# A nanobody at the surface of the ubiquitin-like protein YukD

The starting design was a 120-residue nanobody (VHH) that sat against YukD, a ubiquitin-like protein from Bacillales, using all three CDR loops and part of its framework.

Target sequence: MYIEVTVDLSHYDAEEFDLRLSDFHSIKKMIDIAWQARSISERQREGHWVRVVNKQTAFPGYLTLAECGITTGDRLEIL

Starting design: QVKLQQSGGGLVQPGGSLRLSCAASESISSSFVTGWYRQAPGNQRELVATILDNGRPKYADSVKGRFTISRDNAKNTVYLQMNNLEPGDTAVYYCNLVIKRSPWNVERYWGQGTQVTVSS

Predicted starting complex, target first:
Amino acid sequence: MYIEVTVDLSHYDAEEFDLRLSDFHSIKKMIDIAWQARSISERQREGHWVRVVNKQTAFPGYLTLAECGITTGDRLEIL
Amino acid sequence: QVKLQQSGGGLVQPGGSLRLSCAASESISSSFVTGWYRQAPGNQRELVATILDNGRPKYADSVKGRFTISRDNAKNTVYLQMNNLEPGDTAVYYCNLVIKRSPWNVERYWGQGTQVTVSS
């Protein structure tokens, strides 16, 4: 299922953006897309964690967006 | 440590059906996310179906309408009913269990794997 999320890259000094992707992609894959889209040269941090800001919880990169219940309208802070 | 014991794989002709089972060593509750992954030779392990903690199932596009995931909390078991099987469904199937114990504590457990082969 395709979902649309806001990717918050403030910890990497990059502009946030809205991203539409399949929720069967991993969080790591989403972060990889963000790195490419913003040409981020800084290394991704171990575990590839995101915080779901509007739900006040976090998930590691090996989980899919679907497994985390992440859906359209969620705000994901890349840690 | 949670243990996941799988059963139900095998060899089947195209168009056939199989039911995979995955029994957990501790109680499965609504706070658990359960699912099935598969891995074909040369490929990465991919999510096929999952049941969220609210009981809602989700499916990969490649299996929608053919596969059904279900959960029996009384038996601590998750199932994958696979109908109208195709050669492209040939893979080792792994059940998994994801437990979020706190906002920052996530545990994942895997079953041992079950071979499914779809061949004429």

All structures and changes in binding described here were computed, not measured. Residues are numbered sequentially along each chain, not by an antibody scheme.

The binder's V33, Y37, L47, L52 and R108 surrounded E67, a glutamate on a target helix. Nearby, binder L47, K58 and A60 rested against target F24. CDR3 reached across the target strand containing T57, A58 and F59 and the loop that followed, placing its W104 beside target W49.

Each variant was made from the parent sequence, meaning the best design up to that point.

## Around the target's helical glutamate

With K58T and R108W together, predicted binding dropped steeply. In the parent sequence, K58 had formed a salt bridge with target D23, while R108 had formed one with target E67 and hydrogen-bonded to the backbone of target Y62. Neither replacement was charged, and the variant could not be placed reliably on the target. Either mutation could have been responsible.

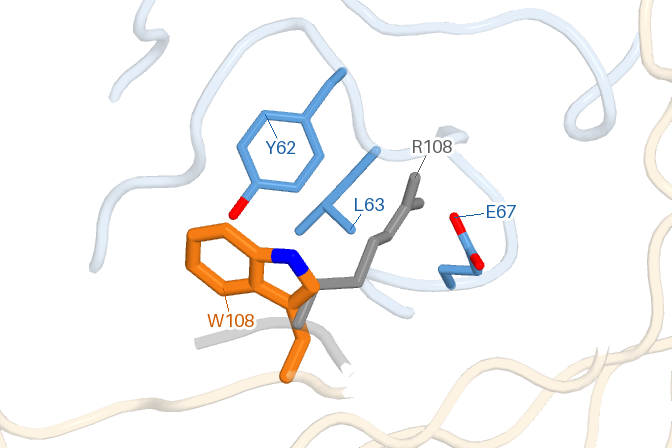
R108W overlaid on the parent's pose, with the old side chain gray, the new one orange and target Y62, L63 and E67 blue. In every panel, a dashed line is a polar contact in that particular model; only those that persist from model to model count as bonds in the text.

Between R108M and the parent sequence, the predicted advantage went to the parent by a wide margin. No dependable pose emerged. Methionine is long and flexible but lacks arginine's guanidinium group, which suggested that the polar contacts with target E67 and Y62 mattered beyond simply filling space.

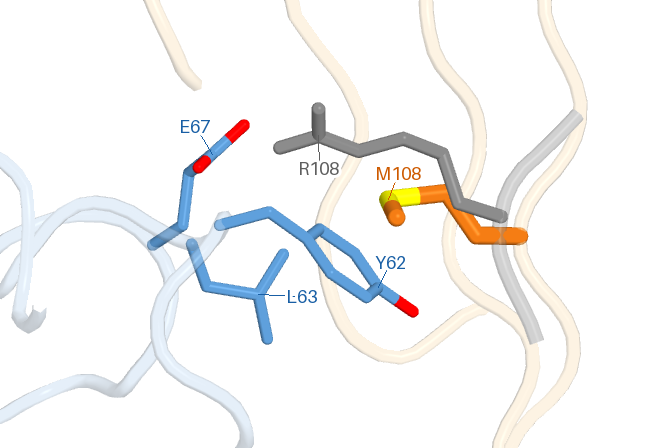
R108M overlaid on the parent's pose, beside target Y62, L63 and E67.

V33K and W104N severely undermined the modelled interaction. Binder V33 had lain against target E67, and W104 against target W49, R51, A58 and L79. The new pose was uncertain, but a long lysine may have crowded the first site, and a small, polar asparagine may have left the second uncovered.

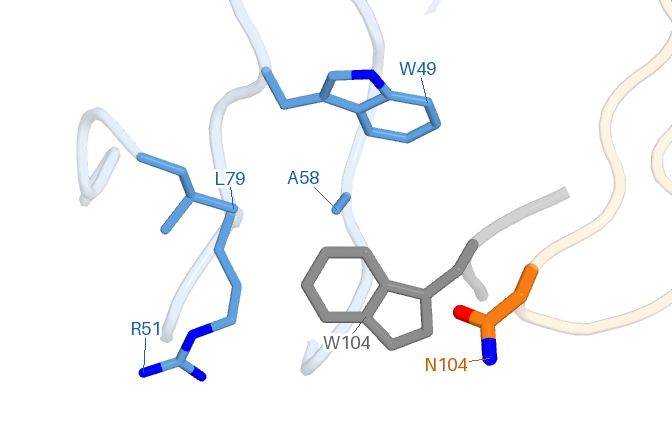
W104N overlaid on the parent's pose, among target W49, R51, A58 and L79.

The V33R variant was predicted to be a weaker binder than the parent sequence. Arginine kept valine's contact with target E67, hydrogen-bonded to its backbone and reached target C68. However, the pose shifted: although CDR3 gained contacts, binder Y37 lost its hydrogen bond to E67, and binder L47 left target T64 and E67. A positive charge near a glutamate looks attractive, but accommodating this one apparently cost the framework more than it returned.

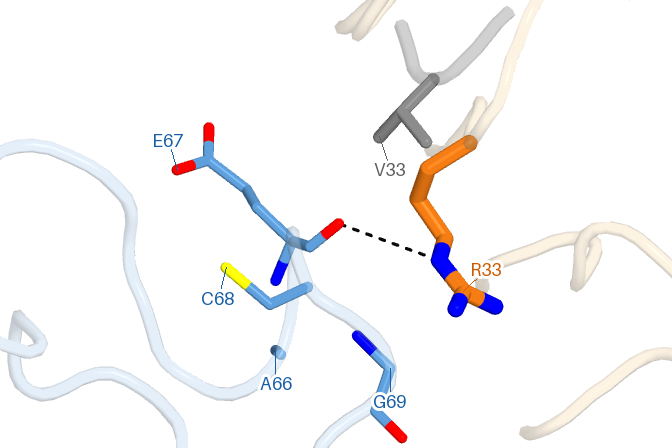
V33R beside target A66, E67, C68 and G69.

## The CDR3 loop and the CDR2 flank

Given K100R and E107Q, the variant was expected to surpass the parent sequence in binding, and both mutations were carried forward. R100 kept lysine's hydrogen bonds to target T57 and the A58 backbone, though not its packing. Q107 grazed target Y62, where E107 had made no lasting contact. Elsewhere, binder V106 gained a backbone hydrogen bond to Y62 and binder T50 met target E67, while binder P103 lost its backbone bond to A58. The loop may have settled more favorably, though neither mutation could be credited alone.

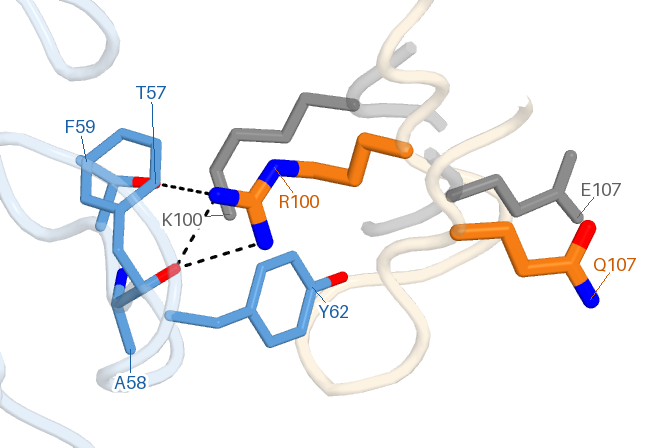
K100R and E107Q with target T57, A58, F59 and Y62.

The next change paired Y59P with V106N, and the computed hold was much looser. Binder V106 had packed against target W49 and P60, whereas binder Y59 had only brushed target F24. No reliable pose was found. Asparagine probably suited those nonpolar rings poorly, and proline may have distorted the binder's backbone.

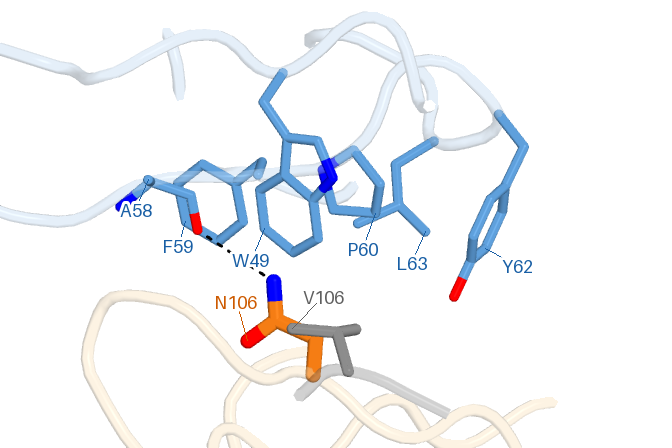
V106N near target W49, P60 and Y62.

With K58A, predicted binding rose, and the mutation joined the parent sequence. The binder's lysine had paired with target D23 and leaned on target A66; alanine only skimmed target F24 and A66. Binder T50 also stopped packing against target E67. These losses did not explain the gain, though an exposed salt bridge can fail to repay the cost of desolvating and immobilizing a lysine.

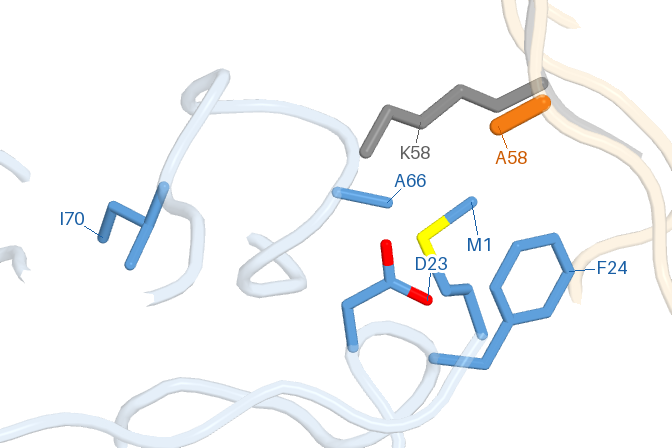
K58A near target D23, F24 and A66.

## The target's helix and neighboring strand

Comparing F32W plus L52K with the parent sequence, the prediction strongly favored the parent. Binder F32 had nestled against target F59 and L63, and L52 had lightly touched target A66, E67 and G69. The variant had no trustworthy pose. The larger ring may not have fitted, or the lysine may have been awkward beside the helix.

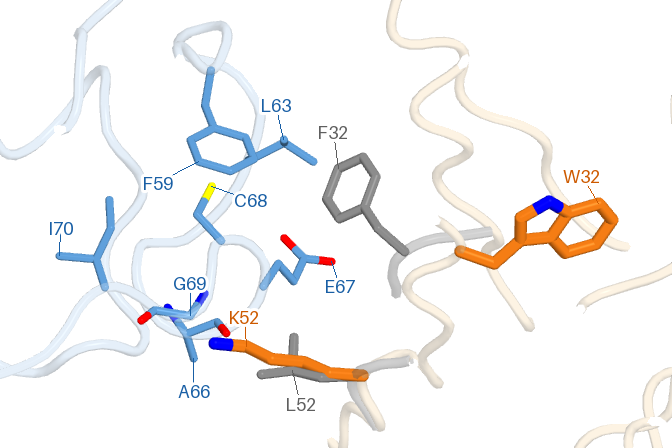
F32W and L52K overlaid on the parent's pose, near target F59, L63, A66, E67 and G69.

N96L and R108Y greatly weakened the modelled interaction. Binder N96 had made only glancing contact with target E67, while R108 had supplied the salt bridge and packed against target Y62. The new contacts were uncertain, but tyrosine could not replace the charge, a likely problem given the methionine result.

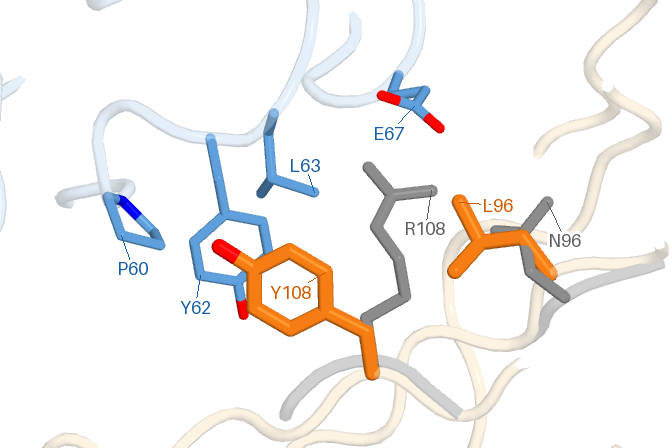
N96L and R108Y overlaid on the parent's pose, near target P60, Y62, L63 and E67.

Built from the same parent sequence, R100E was computed to be a far weaker binder. Arginine had hydrogen-bonded to the backbone of target A58, and the variant found no convincing pose. A glutamate side chain normally cannot donate a hydrogen bond, so it was probably a poor partner for a backbone carbonyl.

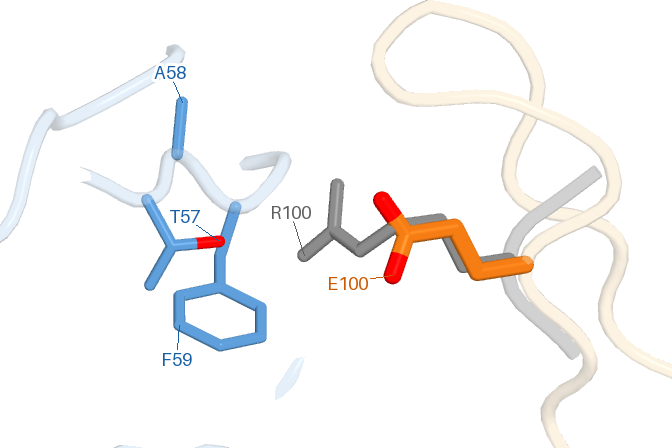
R100E overlaid on the parent's pose, beside target T57, A58 and F59.

Given F32K and R100Y, the variant was expected to fall far short of the parent sequence in binding. Its placement was unresolved. Lysine put a charge where F32 had met the hydrophobic target F59 and L63, and tyrosine may have lacked the geometry to reproduce arginine's bond to target A58.

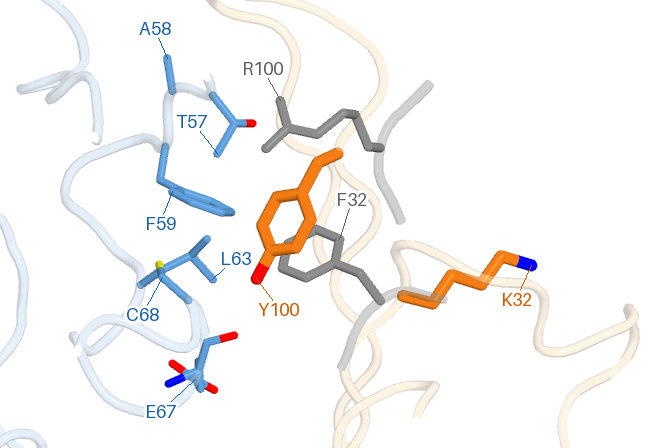
F32K and R100Y overlaid on the parent's pose, near target T57, A58, F59 and L63.

## The CDR3 tip and the surrounding contacts

The change to R101Y and W104F tightened the predicted hold, and both mutations were kept. Binder position 101 made no steady target contact before or after. F104 packed against target W49, A58 and L79, just as tryptophan had. The contacts therefore left the gain unexplained; the smaller ring may have fitted better, or Y101 may have influenced the loop's shape.

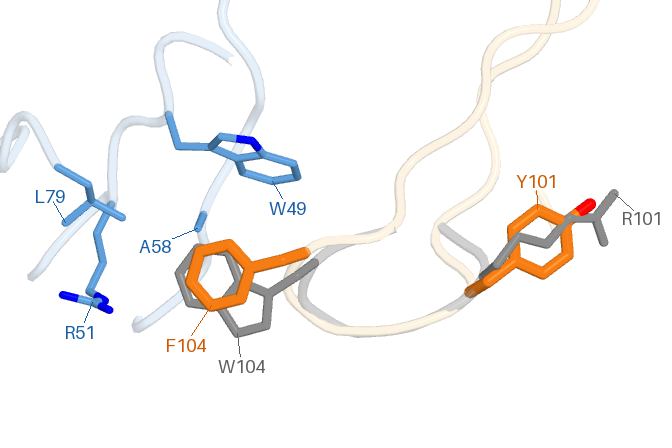
W104F and R101Y with target W49, R51, A58 and L79.

With V33W and Y59L, predicted binding fell sharply. W33 still lay against target E67, but L59 lost tyrosine's faint contact with target F24. Binder R100 gained a hydrogen bond to target T57, while binder F32 came away from target L63. As with arginine, extra bulk at position 33 may have disturbed other contacts.

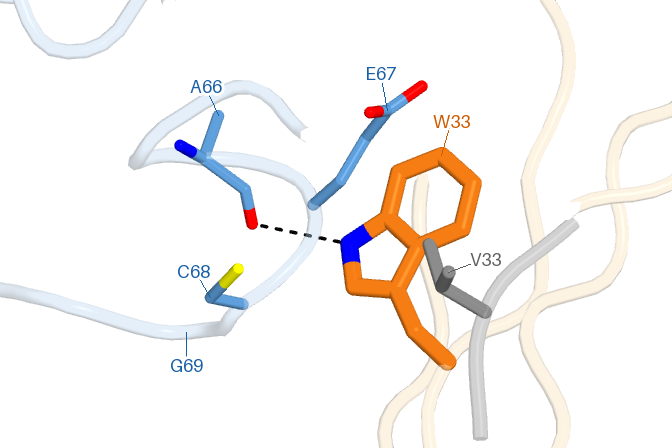
V33W beside target A66, E67, C68 and G69.

Set against R100K plus Q107N, the parent sequence had the advantage in predicted binding. K100 retained the hydrogen bond to the target A58 backbone, and N107 grazed target Y62 as glutamine had. Both side chains were shorter, but the contacts offered no clear reason for the decline.

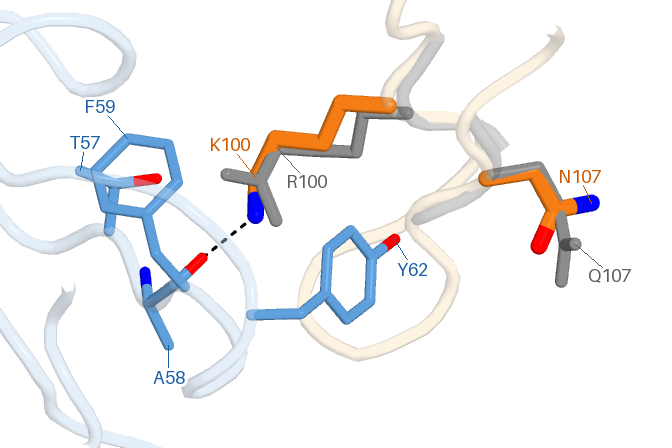
R100K and Q107N with target T57, A58, F59 and Y62.

The binder mutations A58T and Y59G undermined the computed interaction. Threonine packed against target F24, which alanine had only skimmed, and glycine kept a light touch on the same residue. More contact evidently did not guarantee improvement; glycine may have made this stretch too flexible, or threonine may have fitted less comfortably.

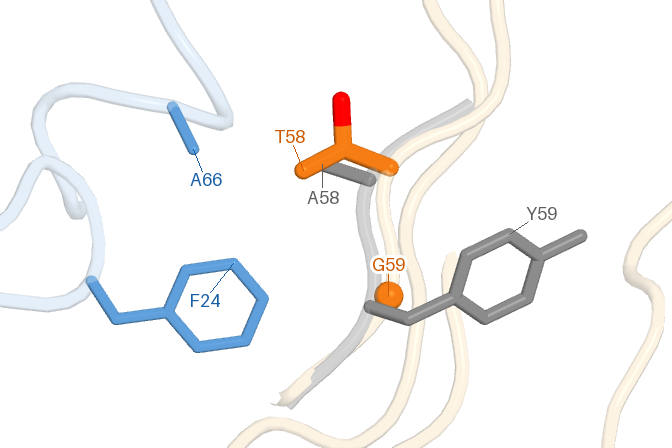
Binder A58T and Y59G beside target F24 and A66.

The variant carrying V33T and F104W was predicted to be a weaker binder than the parent sequence. T33 stayed against target E67, and W104 kept target W49 and L79 but lost target A58. This was consistent with a preference for phenylalanine, although the new hydroxyl at position 33 could equally have been responsible.

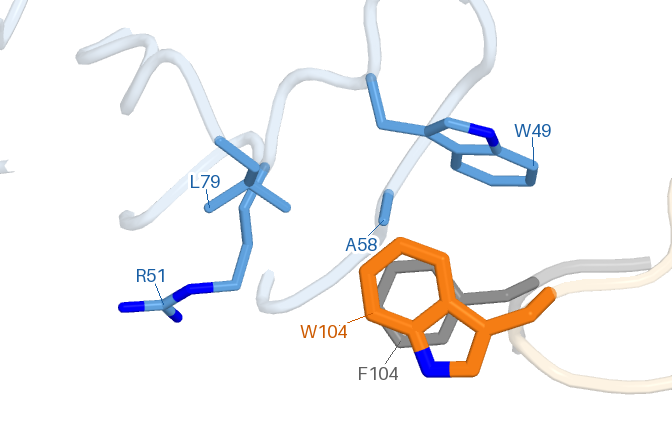
F104W among target W49, R51, A58 and L79.

## From the target's W49 patch to E67

Given V106Q and R108F, the variant was expected to bind far less well than the parent sequence. It could not be positioned with confidence. Glutamine put a polar group where valine had covered target W49 and P60, and phenylalanine could not form arginine's salt bridge with target E67. Both plausibly contributed.

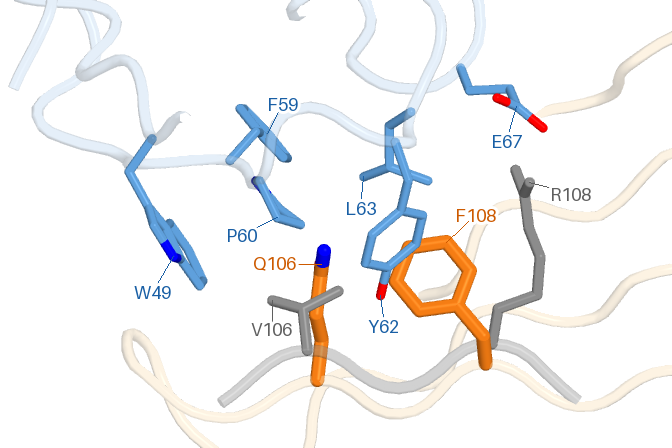
V106Q and R108F overlaid on the parent's pose, near target W49, P60, Y62 and E67.

With the change to F104I and R108H, the modelled hold became much looser. Again the pose was indeterminate. Isoleucine removed the aromatic ring that had met target W49, A58 and L79, while histidine, shorter than arginine and mostly neutral, was unlikely to pair as well with target E67.

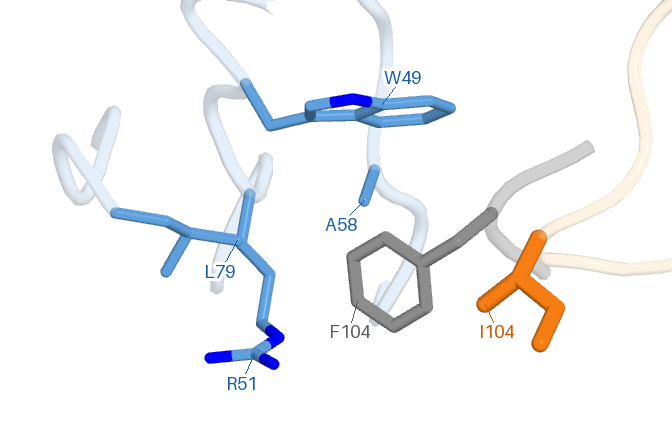
F104I overlaid on the parent's pose, among target W49, R51, A58 and L79.

With T50K alone, predicted binding dropped heavily. The binder's threonine had only lightly contacted target A66 and E67, yet the lysine variant had no credible pose. There was probably too little room for a long, charged side chain, even with a glutamate nearby.

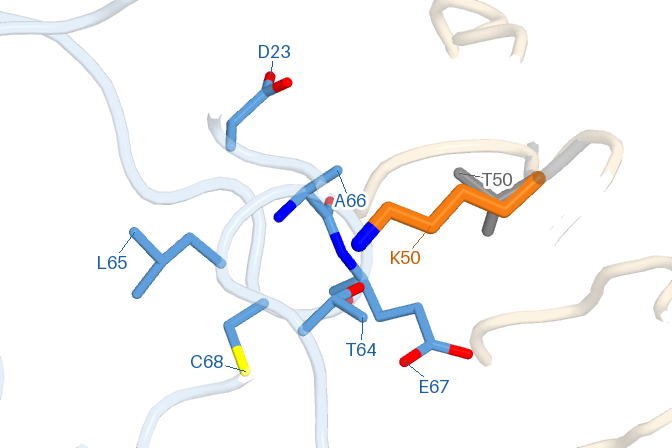
T50K overlaid on the parent's pose, near target D23, T64, A66 and E67.

## What this target wants from a binder

The best design carried K58A, K100R, R101Y, W104F and E107Q, and was predicted to bind far better than the start.

Final design: QVKLQQSGGGLVQPGGSLRLSCAASESISSSFVTGWYRQAPGNQRELVATILDNGRPAYADSVKGRFTISRDNAKNTVYLQMNNLEPGDTAVYYCNLVIRYSPFNVQRYWGQGTQVTVSS

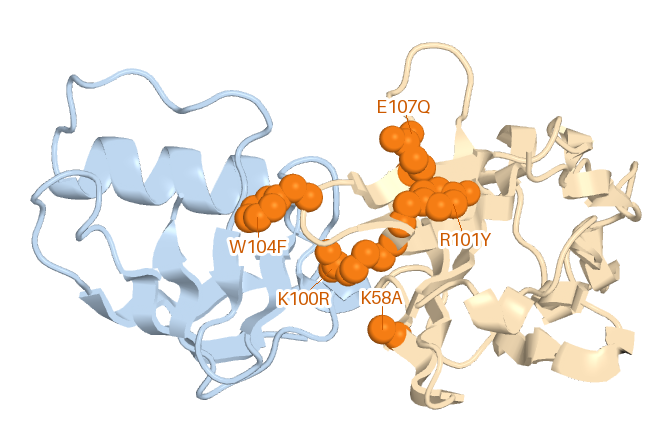
The final complex, with the target pale blue, the binder pale orange and the side chains that differ from the start as orange spheres.

The predictions favored a binder that met target E67 with a salt bridge from R108 and a hydrogen bond from Y37. Every variant that replaced R108 fared far worse, although only methionine was tested alone. At binder position 100, they favored a long, positively charged hydrogen-bond donor facing the target A58 backbone, with arginine in the best design.

Around these polar contacts, the favored surface was nonpolar: binder F32 against target F59 and L63, V106 against target W49 and P60, and an aromatic ring at 104 against target W49, A58 and L79. These preferences were less certain because they came from paired mutations. Binder Y37, L47, A60 and V98 also contributed contacts but were never varied.

Near the target helix, the predictions favored compact side chains on the binder: valine at 33, threonine at 50 and alanine at 58. They argued against adding long, positive residues there merely because the target offered acidic partners, against reversing the charge at 100, and, more tentatively, against polar replacements at 32, 104 and 106.